# Designing an antibody Fv against a DsrE family protein

Target, from Marinomonas mediterranea: MQKTLILFSSSPYETTSAKEGLDLALVLGTFEQPVSLAFSGDGVSLLLEEQLPEKAQGKHLYKLLDGLEFYDIEEIYALEFDLELYSPKHAVWSGVTAVDENAWSKILREHSQIIRF

Starting Fv: VH: DVQLQESGPSLVKPSQTLSLTCSVTGDSVDLLMLSWIRKFPGNRLEYMGYVALSGRTFYNPSLKSRISITRDTSKNQYYLDLNSVTTEDTATYYCANIKGIYWGQGTLVTVSA VL: DIVLTQSPATLSVTPGNSVSLSCRASQSIGNKLHWYQQKSHESPRLLIKATSSRASGIPSRFSGSGSGTDFTLSINSVETEDFGMYFCQQYYTILLTFGGGTKLEIK

In silico complex, binder last:
Amino acid sequence: MQKTLILFSSSPYETTSAKEGLDLALVLGTFEQPVSLAFSGDGVSLLLEEQLPEKAQGKHLYKLLDGLEFYDIEEIYALEFDLELYSPKHAVWSGVTAVDENAWSKILREHSQIIRF
Amino acid sequence: DVQLQESGPSLVKPSQTLSLTCSVTGDSVDLLMLSWIRKFPGNRLEYMGYVALSGRTFYNPSLKSRISITRDTSKNQYYLDLNSVTTEDTATYYCANIKGIYWGQGTLVTVSA
Amino acid sequence: DIVLTQSPATLSVTPGNSVSLSCRASQSIGNKLHWYQQKSHESPRLLIKATSSRASGIPSRFSGSGSGTDFTLSINSVETEDFGMYFCQQYYTILLTFGGGTKLEIK
């Protein structure tokens, strides 16, 4: 069975690619295909609760994360270093597992397909 | 939790377009990927297609030249358009989430001259 | 298209007895099969997910088994509320298809 990792590395406030990546994850979950989500770099901003009203689009995407369990998607990782750069200012979505660089590399190697957003 | 309700005409003439609306209420409706299914006389079920969160669609190839599934996120409404109907399109039409957990009550559409 | 063939078309049973309903796929679909119940004037209700996992709120008298091409829904000690139509549905491909149904009726 092909294991797919969907990697979010771009800011959801600069492109629409995060919504497309989440859409792919939910479809794969619906059809019970092995899928993991991973967040690094500016992509971790999707995991942070938005505090400013004018950024409601980001808050909408953040709220969609609670739906991942409904689609049986439980393998959700973020690079710890990147999370720590952002976390003092915002609440981090509770469903993500923070991993160090060694664990991150292992996770990436365990997936036969990586699709970047 | 989530409630789905189909609405639209119960009678459509051949060659016209069948247009239905699915109205969605409840929790987490912005996570919904919605599908349309129909049940013919004789209890045969046919999956018609779905629309995903990004607006991408999948259509049953047997219908792909005639079907359109769209949504209006500001109204939490989803739409089915089936063009150029014949009497063979007479069926009960359901909307359901893509996982098949939530279903509308169904609406019978008769295609007759 | 993946064709699902359900048998028998009609199954008559006295309440309290157990029954098995068959669904056969035209090709291997792994475990990617759901079972639905539909009573008169109601919408379909999801009973069994992924061949054998009961959906939320489904009584334990319902169970599913099988793999590949042959699948079975079993109802242990049928109750009067169980009468109606039962459909299998595959989700192995993006084009979802349903079986023709089995009508469970009182003997």
């Amino acid at each position: 069975m092909q294991k797919t990792l969907i990697l979010f590395s771009s800011s959801p406030y600069e492109t629409t690619s995060a919504k497309e990546g989440l859409d792919l994850a939910l479809v794969l979950g619906t059809f019970e295909q092995p899928v993991s989500l991973a967040f690094s770099g500016d992509g971790v901003s999707l995991l942070l609760e938005e505090q400013l009203p004018e950024k409601a689009q980001g808050k909408h995407l953040y709220k969609l994360l609670d739906g991942l369990e409904f689609y049986d998607i439980e393998e959700i990782y973020a690079l710890e270093f990147d999370l720590e750069l952002y976390s003092p200012k915002h609440a981090v979505w509770s469903g993500v597992t923070a991993v160090d660089e060694n664990a991150w590399s292992k996770i990436l190697r365990e997936h036969s397909q990586i699709i970047r957003f | 939790d989530v409630q789905l309700q189909e609405s639209g005409p119960s009678l459509v003439k051949p060659s016209q377009t069948l247009s239905l609306t699915c109205s969605v209420t409840g929790d987490s409706v912005d996570l919904l990927m919605l599908s349309w299914i129909r049940k013919f006389p004789g209890n045969r079920l046919e999956y018609m297609g779905y629309v995903a969160l990004s607006g991408r669609t999948f259509y049953n190839p047997s219908l792909k030249s005639r079907i359109s599934i769209t949504r209006d996120t500001s109204k939490n409404q989803y739409y089915l358009d089936l063009n150029s109907v014949t009497t063979e399109d007479t069926a009960t039409y359901y909307c359901a989430n893509i996982k098949g957990i939530y279903w509308g009550q169904g609406t019978l559409v008769t295609v007759s001259a | 298209d993946i064709v699902l063939t359900q048998s028998p078309a009609t199954l008559s049973v006295t309440p309290g007895n157990s029954v098995s309903l068959s669904c056969r796929a035209s090709q291997s679909i792994g475990n990617k099969l759901h079972w639905y119940q539909q009573k008169s004037h109601e919408s379909p209700r999801l009973l069994i997910k992924a061949t054998s996992s009961r959906a939320s709120g489904i009584p334990s008298r319902f169970s599913g088994s099988g793999s590949g091409t042959d699948f079975t829904l079993s109802i242990n000690s049928v109750e009067t509320e169980d009468f109606g139509m039962y459909f299998c549905q595959q989700y192995y491909t993006i084009l979802l298809t349903f079986g023709g149904g089995t009508k469970l009726e009182i003997k």

The site is mostly helical, with hydrophobic Leu26, Val27, Phe31, Leu64, Phe70 and Tyr71 alongside charged Lys19 and Asp23. Loops contribute Glu32 and Asp72. All structures and binding effects here are computed, and none is measured.

Binder residues carry H: (heavy) or L: (light), and target residues have no prefix. Numbering is sequential along each chain. Each variant is built from, and compared with, the current lead.

## The heavy loops and the hydrophobic surface

The first variant puts asparagine in place of H:Tyr50 and leucine in place of L:Ala50, which only graze Val27 and Glu32, respectively. It is predicted to bind far less tightly than the starting design. No reliable pose emerges, so contacts cannot explain the loss.

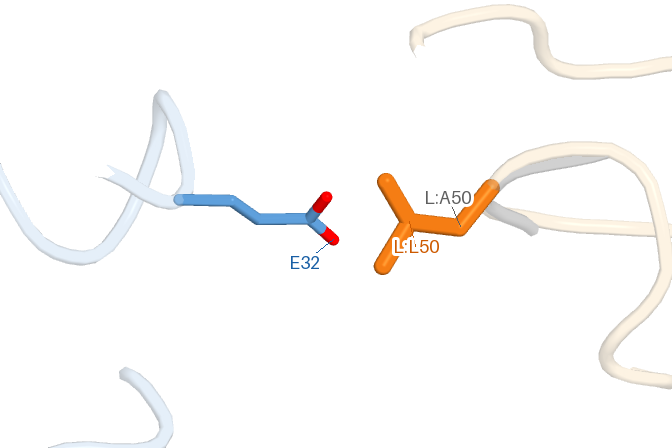
Leucine in place of L:Ala50 is overlaid on the earlier pose near Glu32, with the old side chain gray, the new orange and the target blue. Throughout, dashed lines are the polar contacts of just the one model drawn; the discussion ignores those that don't recur across predictions.

Next, leucines replace H:Val29, which has no lasting contact, H:Asp30, which touches His60, and H:Met33, which rests on Leu26, Val27 and Tyr71. The model estimates that this boosts binding, making it the current lead. H:Leu29 reaches Leu64, H:Leu30 brushes Phe70 and Tyr71, and H:Leu33 keeps Leu26 and Val27. H:Leu32 gains Leu26 and Leu64 as H:Leu31 loses its grip. The more hydrophobic loop seems to settle differently, though no single replacement can take the credit.

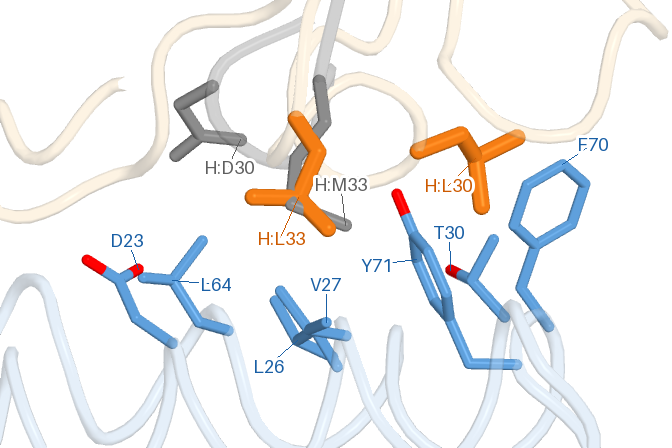
Leucines replace H:Met33 and H:Asp30 near Leu26, Val27, Phe70 and Tyr71.

Arginine now replaces H:Tyr50, which lies against Val27, and lysine replaces H:Ile101, against Phe70. Tryptophan replaces L:Tyr91, which touches Phe31 and hydrogen-bonds to Glu32. This variant is by far the weaker predicted binder and has no dependable pose. Charges beside hydrophobic residues may be costly, as may the larger ring.

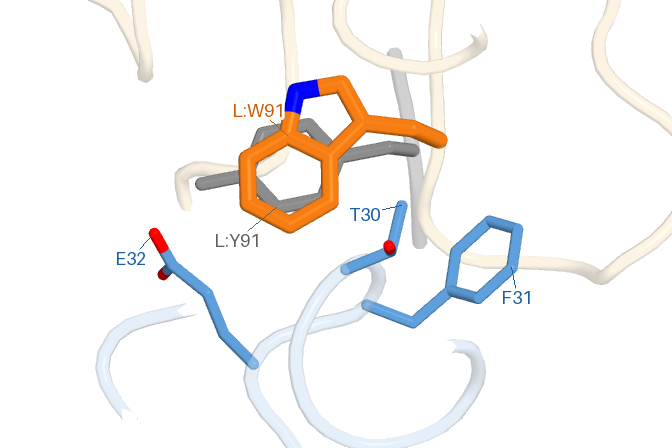
Tryptophan replaces L:Tyr91 near Thr30, Phe31 and Glu32.

Another variant has phenylalanine in place of H:Leu32, proline in place of H:Ile101 and histidine in place of L:Leu96. The originals contact Leu26 and Leu64, Phe70, and Phe31, respectively. The set is worth a look because it severely impairs predicted binding. The pose is uncertain, but disturbing several aliphatic contacts together is a plausible cause.

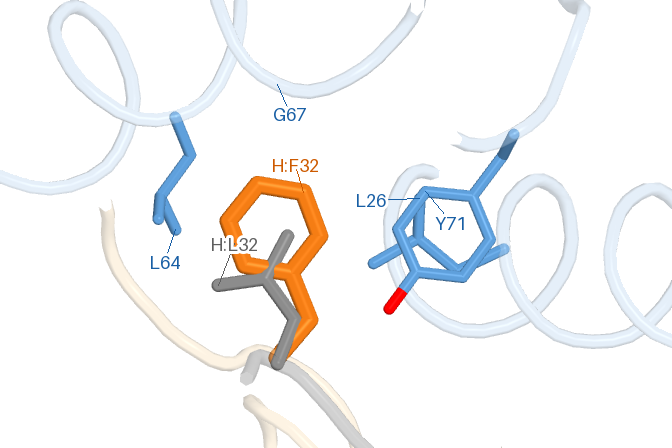
Phenylalanine replaces H:Leu32 near Leu26, Leu64 and Tyr71.

Then come methionines in place of H:Tyr102 and L:Ile94, which touch Phe70 and Phe31, respectively, and arginine in place of L:Tyr91, the partner of Phe31 and Glu32. These leave a weaker predicted binder. Both new light-chain residues keep Phe31, but the arginine forms no salt bridge with Glu32, and H:Met102 lets go of Phe70. Those lost contacts may explain the drop.

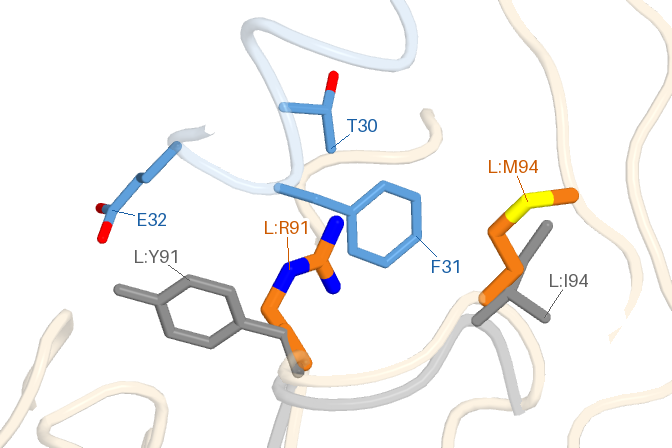
Arginine replaces L:Tyr91 and methionine replaces L:Ile94 near Phe31 and Glu32.

## CDR-H2 and the Asp23 helix

Phenylalanine goes in place of H:Leu31, which skims Tyr71, and serine in place of H:Arg56, which skims Glu20. With both installed, the Fv is expected to bind more tightly, and it becomes the current lead. H:Phe31 remains peripheral, H:Ser56 hydrogen-bonds to Asp23, and the H:Leu32 backbone bonds to Tyr71. These bonds may account for the gain, although neither replacement is tested alone.

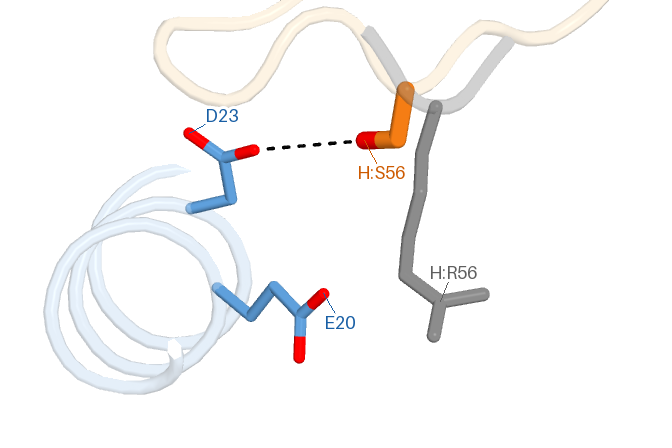
Serine replaces H:Arg56 near Glu20 and Asp23.

The next variant puts leucine in place of H:Ala52, which touches Asp23, and isoleucine in place of L:Tyr91, on Phe31 and Glu32. It also puts tyrosine in place of H:Leu53, which contacts Lys19, Leu22 and Leu64 and bonds to Asp23 through its backbone. It is predicted to bind far less tightly. H:Leu52 adds Val27 and H:Tyr53 hydrogen-bonds to His60. However, isoleucine cannot make the tyrosine's bond to Glu32, and both the H:Ser56 bond and the L:Lys32 salt bridge to Glu32 disappear. The polar losses may outweigh the gains.

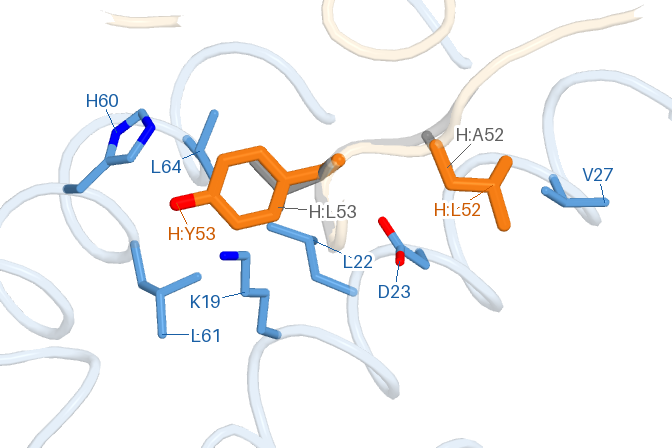
Tyrosine replaces H:Leu53 and leucine replaces H:Ala52 near Asp23, Val27, His60 and Leu64.

What about just leucine in place of H:Ala52, beside Asp23, and isoleucine in place of L:Tyr91, beside Phe31 and Glu32? The model estimates sharply diminished binding, so the previous drop does not require H:Tyr53. H:Leu52 again reaches Val27, but the Glu32 hydrogen bond is gone, as are the backbone bonds from H:Leu29, H:Leu30 and H:Leu32 to Tyr71. The pair seems to unsettle CDR-H1 in this setting.

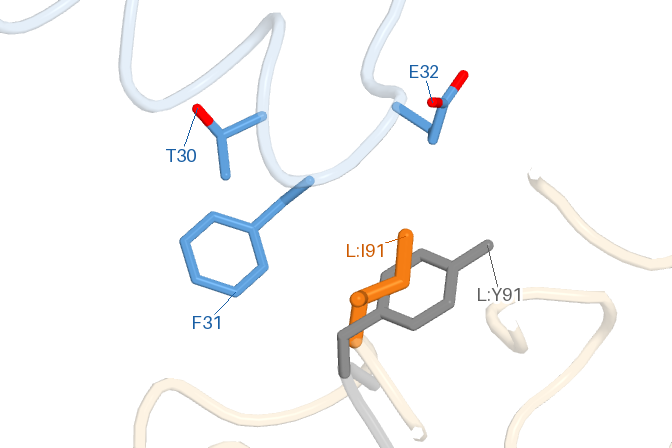
Isoleucine replaces L:Tyr91 near Thr30, Phe31 and Glu32.

## The light chain and Glu32

Here tyrosine replaces H:Leu53, on Lys19, Leu22, Asp23 and Leu64. Phenylalanine replaces L:Lys32, the salt-bridge partner of Glu32, and alanine replaces L:Thr51, which has no regular contact. The result is the weaker predicted binder. L:Phe32 rests against Glu32, while H:Tyr53 bonds to His60 but leaves Lys19 and Leu22. H:Ser56 loses Asp23, so a less favorable CDR-H2 fit may be responsible.

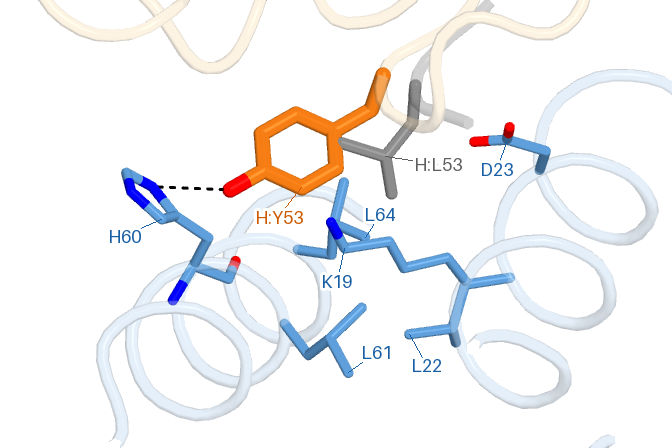
Tyrosine replaces H:Leu53 near Lys19, Asp23, His60 and Leu64.

Phenylalanine in place of L:Lys32, the Glu32 partner, is next paired with threonine in place of the noncontacting L:Ser53. The interest here is that predicted binding hardly moves, and the current lead stays. The ring only brushes Phe31, Glu32 and Gln33, and the threonine makes no lasting contact. The salt bridge appears dispensable.

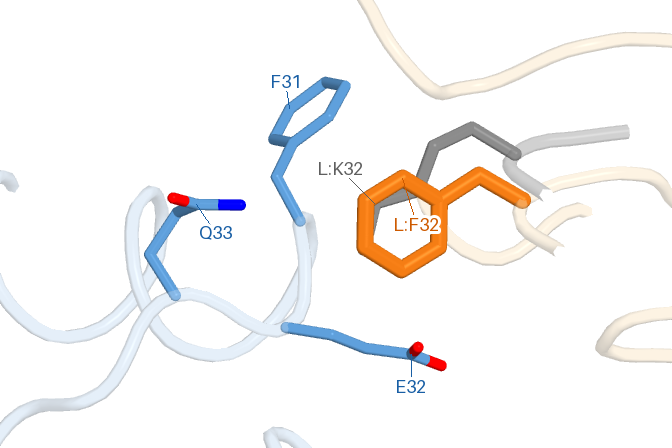
Phenylalanine replaces L:Lys32 near Phe31, Glu32 and Gln33.

Now tyrosine replaces H:Leu53, on the Asp23 helix and Leu64, and isoleucine replaces L:Tyr91, on Phe31 and Glu32. This leaves a much weaker predicted binder. H:Tyr53 keeps only Leu64, L:Ile91 just grazes Phe31, and H:Ser56 loses Asp23. Both sides of the interface seem to loosen.

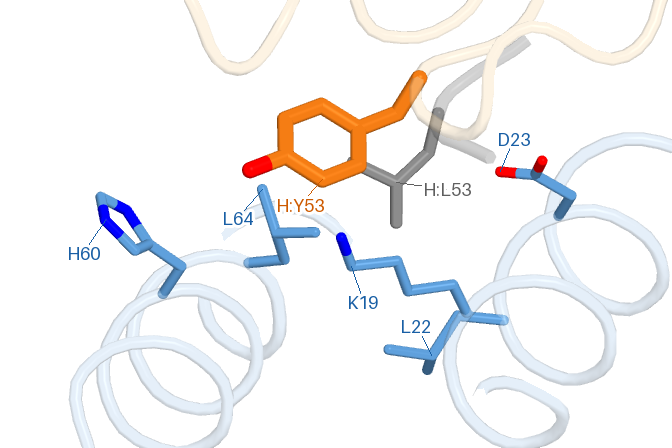
Tyrosine replaces H:Leu53 near Lys19, Leu22, Asp23 and Leu64.

Another combination replaces the Glu32 partners, with phenylalanine in place of L:Lys32 and isoleucine in place of L:Tyr91, and adds methionine in place of the noncontacting L:Ala55. Once these are in, the Fv is expected to bind far more loosely. L:Phe32 touches Glu32 and L:Ile91 touches Phe31, while L:Met55 stays clear. Polar contacts to Glu32 and the H:Ser56 bond to Asp23 are lost, apparently without compensation.

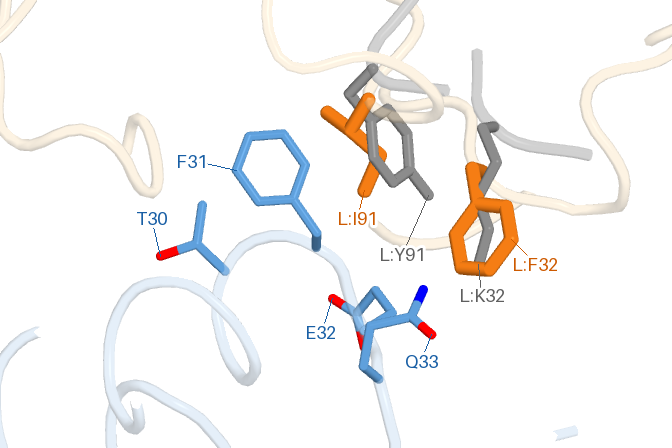
Isoleucine replaces L:Tyr91 and phenylalanine replaces L:Lys32 near Phe31 and Glu32.

The same phenylalanine and isoleucine at the Glu32 partners L:Lys32 and L:Tyr91 next join tyrosine in place of H:Leu53, on the Asp23 helix and Leu64. This variant is predicted to bind far less tightly. L:Phe32 reaches Met1 and Glu32, but L:Ile91 makes only glancing contact, H:Tyr53 retains only Leu64, and H:Ser56 again loses Asp23. Poor seating is a likely cause.

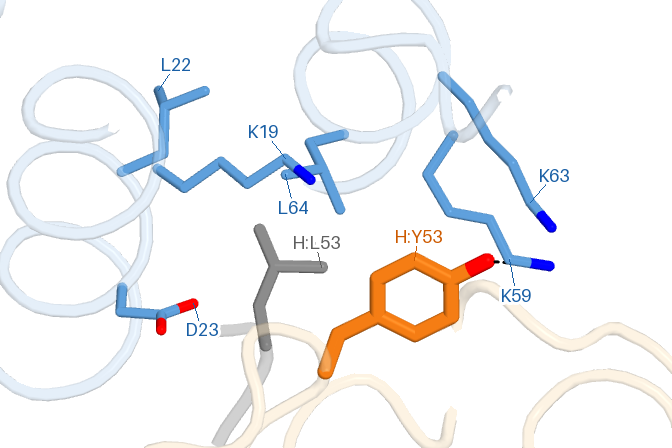
Tyrosine replaces H:Leu53 near Lys19, Asp23 and Leu64.

## CDR-H3 and the surrounding loops

Glycine now replaces H:Ile98, which lies against Thr30 and Tyr71. With it come leucine in place of H:Ala52, at Asp23, and isoleucine in place of L:Tyr91, at Phe31 and Glu32. The model estimates a boost in binding, and this becomes the current lead.

H:Gly98 scarcely touches Thr30, but H:Leu33 moves onto it, H:Tyr50 meets Phe31, and H:Lys99 bonds to the Gly29 backbone. H:Leu52 touches Asp23 and Val27, L:Ile91 keeps Phe31 and Glu32, and H:Leu53 leaves Leu22 and Asp23. The other two replacements fared far worse without glycine, so glycine makes the difference in this combination, probably by freeing space or letting the loop bend.

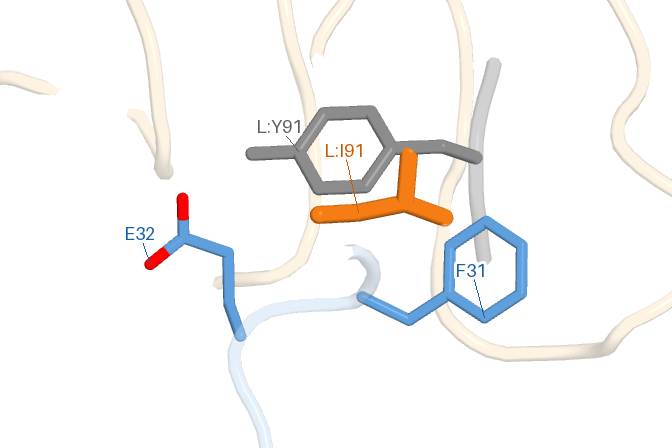
Isoleucine replaces L:Tyr91 beside Phe31 and Glu32.

Tyrosine then replaces H:Leu53, now on His60 and Leu64, and phenylalanine replaces L:Lys32, which touches Glu32 and bonds to its backbone. This variant is the stronger predicted binder and becomes the current lead. H:Tyr53 keeps Leu64, and L:Phe32 spreads across Met1, Glu32 and Gln33. Earlier variants containing this pair lost ground, so the shifted interface may accommodate the rings better.

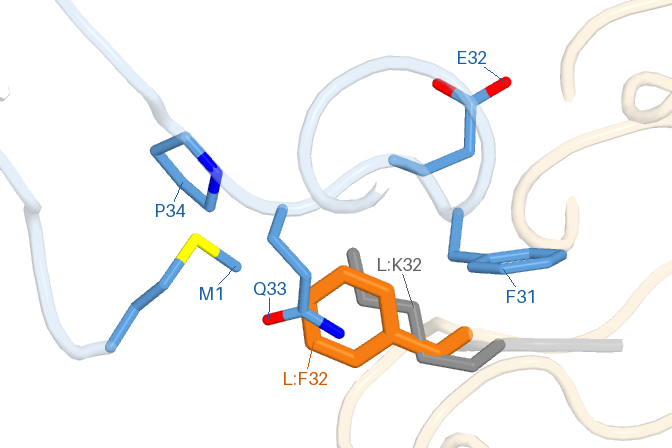
Phenylalanine replaces L:Lys32 near Met1, Glu32 and Gln33.

## What this target wants

That variant is the best overall, with a confidently modelled interface and far better predicted binding than the start.

Final Fv: VH: DVQLQESGPSLVKPSQTLSLTCSVTGDSLLFLLLSWIRKFPGNRLEYMGYVLYSGSTFYNPSLKSRISITRDTSKNQYYLDLNSVTTEDTATYYCANGKGIYWGQGTLVTVSA VL: DIVLTQSPATLSVTPGNSVSLSCRASQSIGNFLHWYQQKSHESPRLLIKATSSRASGIPSRFSGSGSGTDFTLSINSVETEDFGMYFCQQIYTILLTFGGGTKLEIK

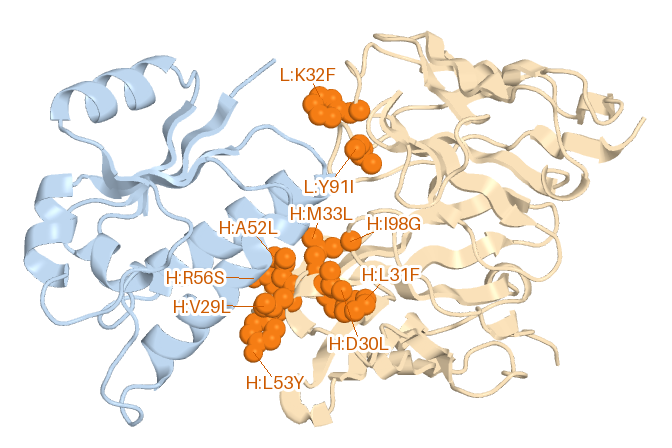
The final complex shows the target in pale blue, the binder in pale orange and the changed side chains as orange spheres.

The predictions favor leucines at H:29, H:30, H:32 and H:33 across the hydrophobic surface, with backbone bonds from the first three to Tyr71. H:Leu52 covers Val27, H:Tyr53 meets Leu64, and hydrophobic H:Tyr50, L:Ile91 and L:Leu96 surround Phe31. L:Phe32 covers the edge at Met1 and Gln33. Polar anchoring comes from H:Ser54 at Asp23 and from H:Lys99, which pairs with Glu32 and Asp72.

The predictions disfavor combinations that put charged or polar side chains at H:50, H:101 or L:96, though none is tested alone. They also warn against carrying replacements over without their neighbors: isoleucine at L:91 and tyrosine at H:53 appear in improved variants only when glycine occupies H:98.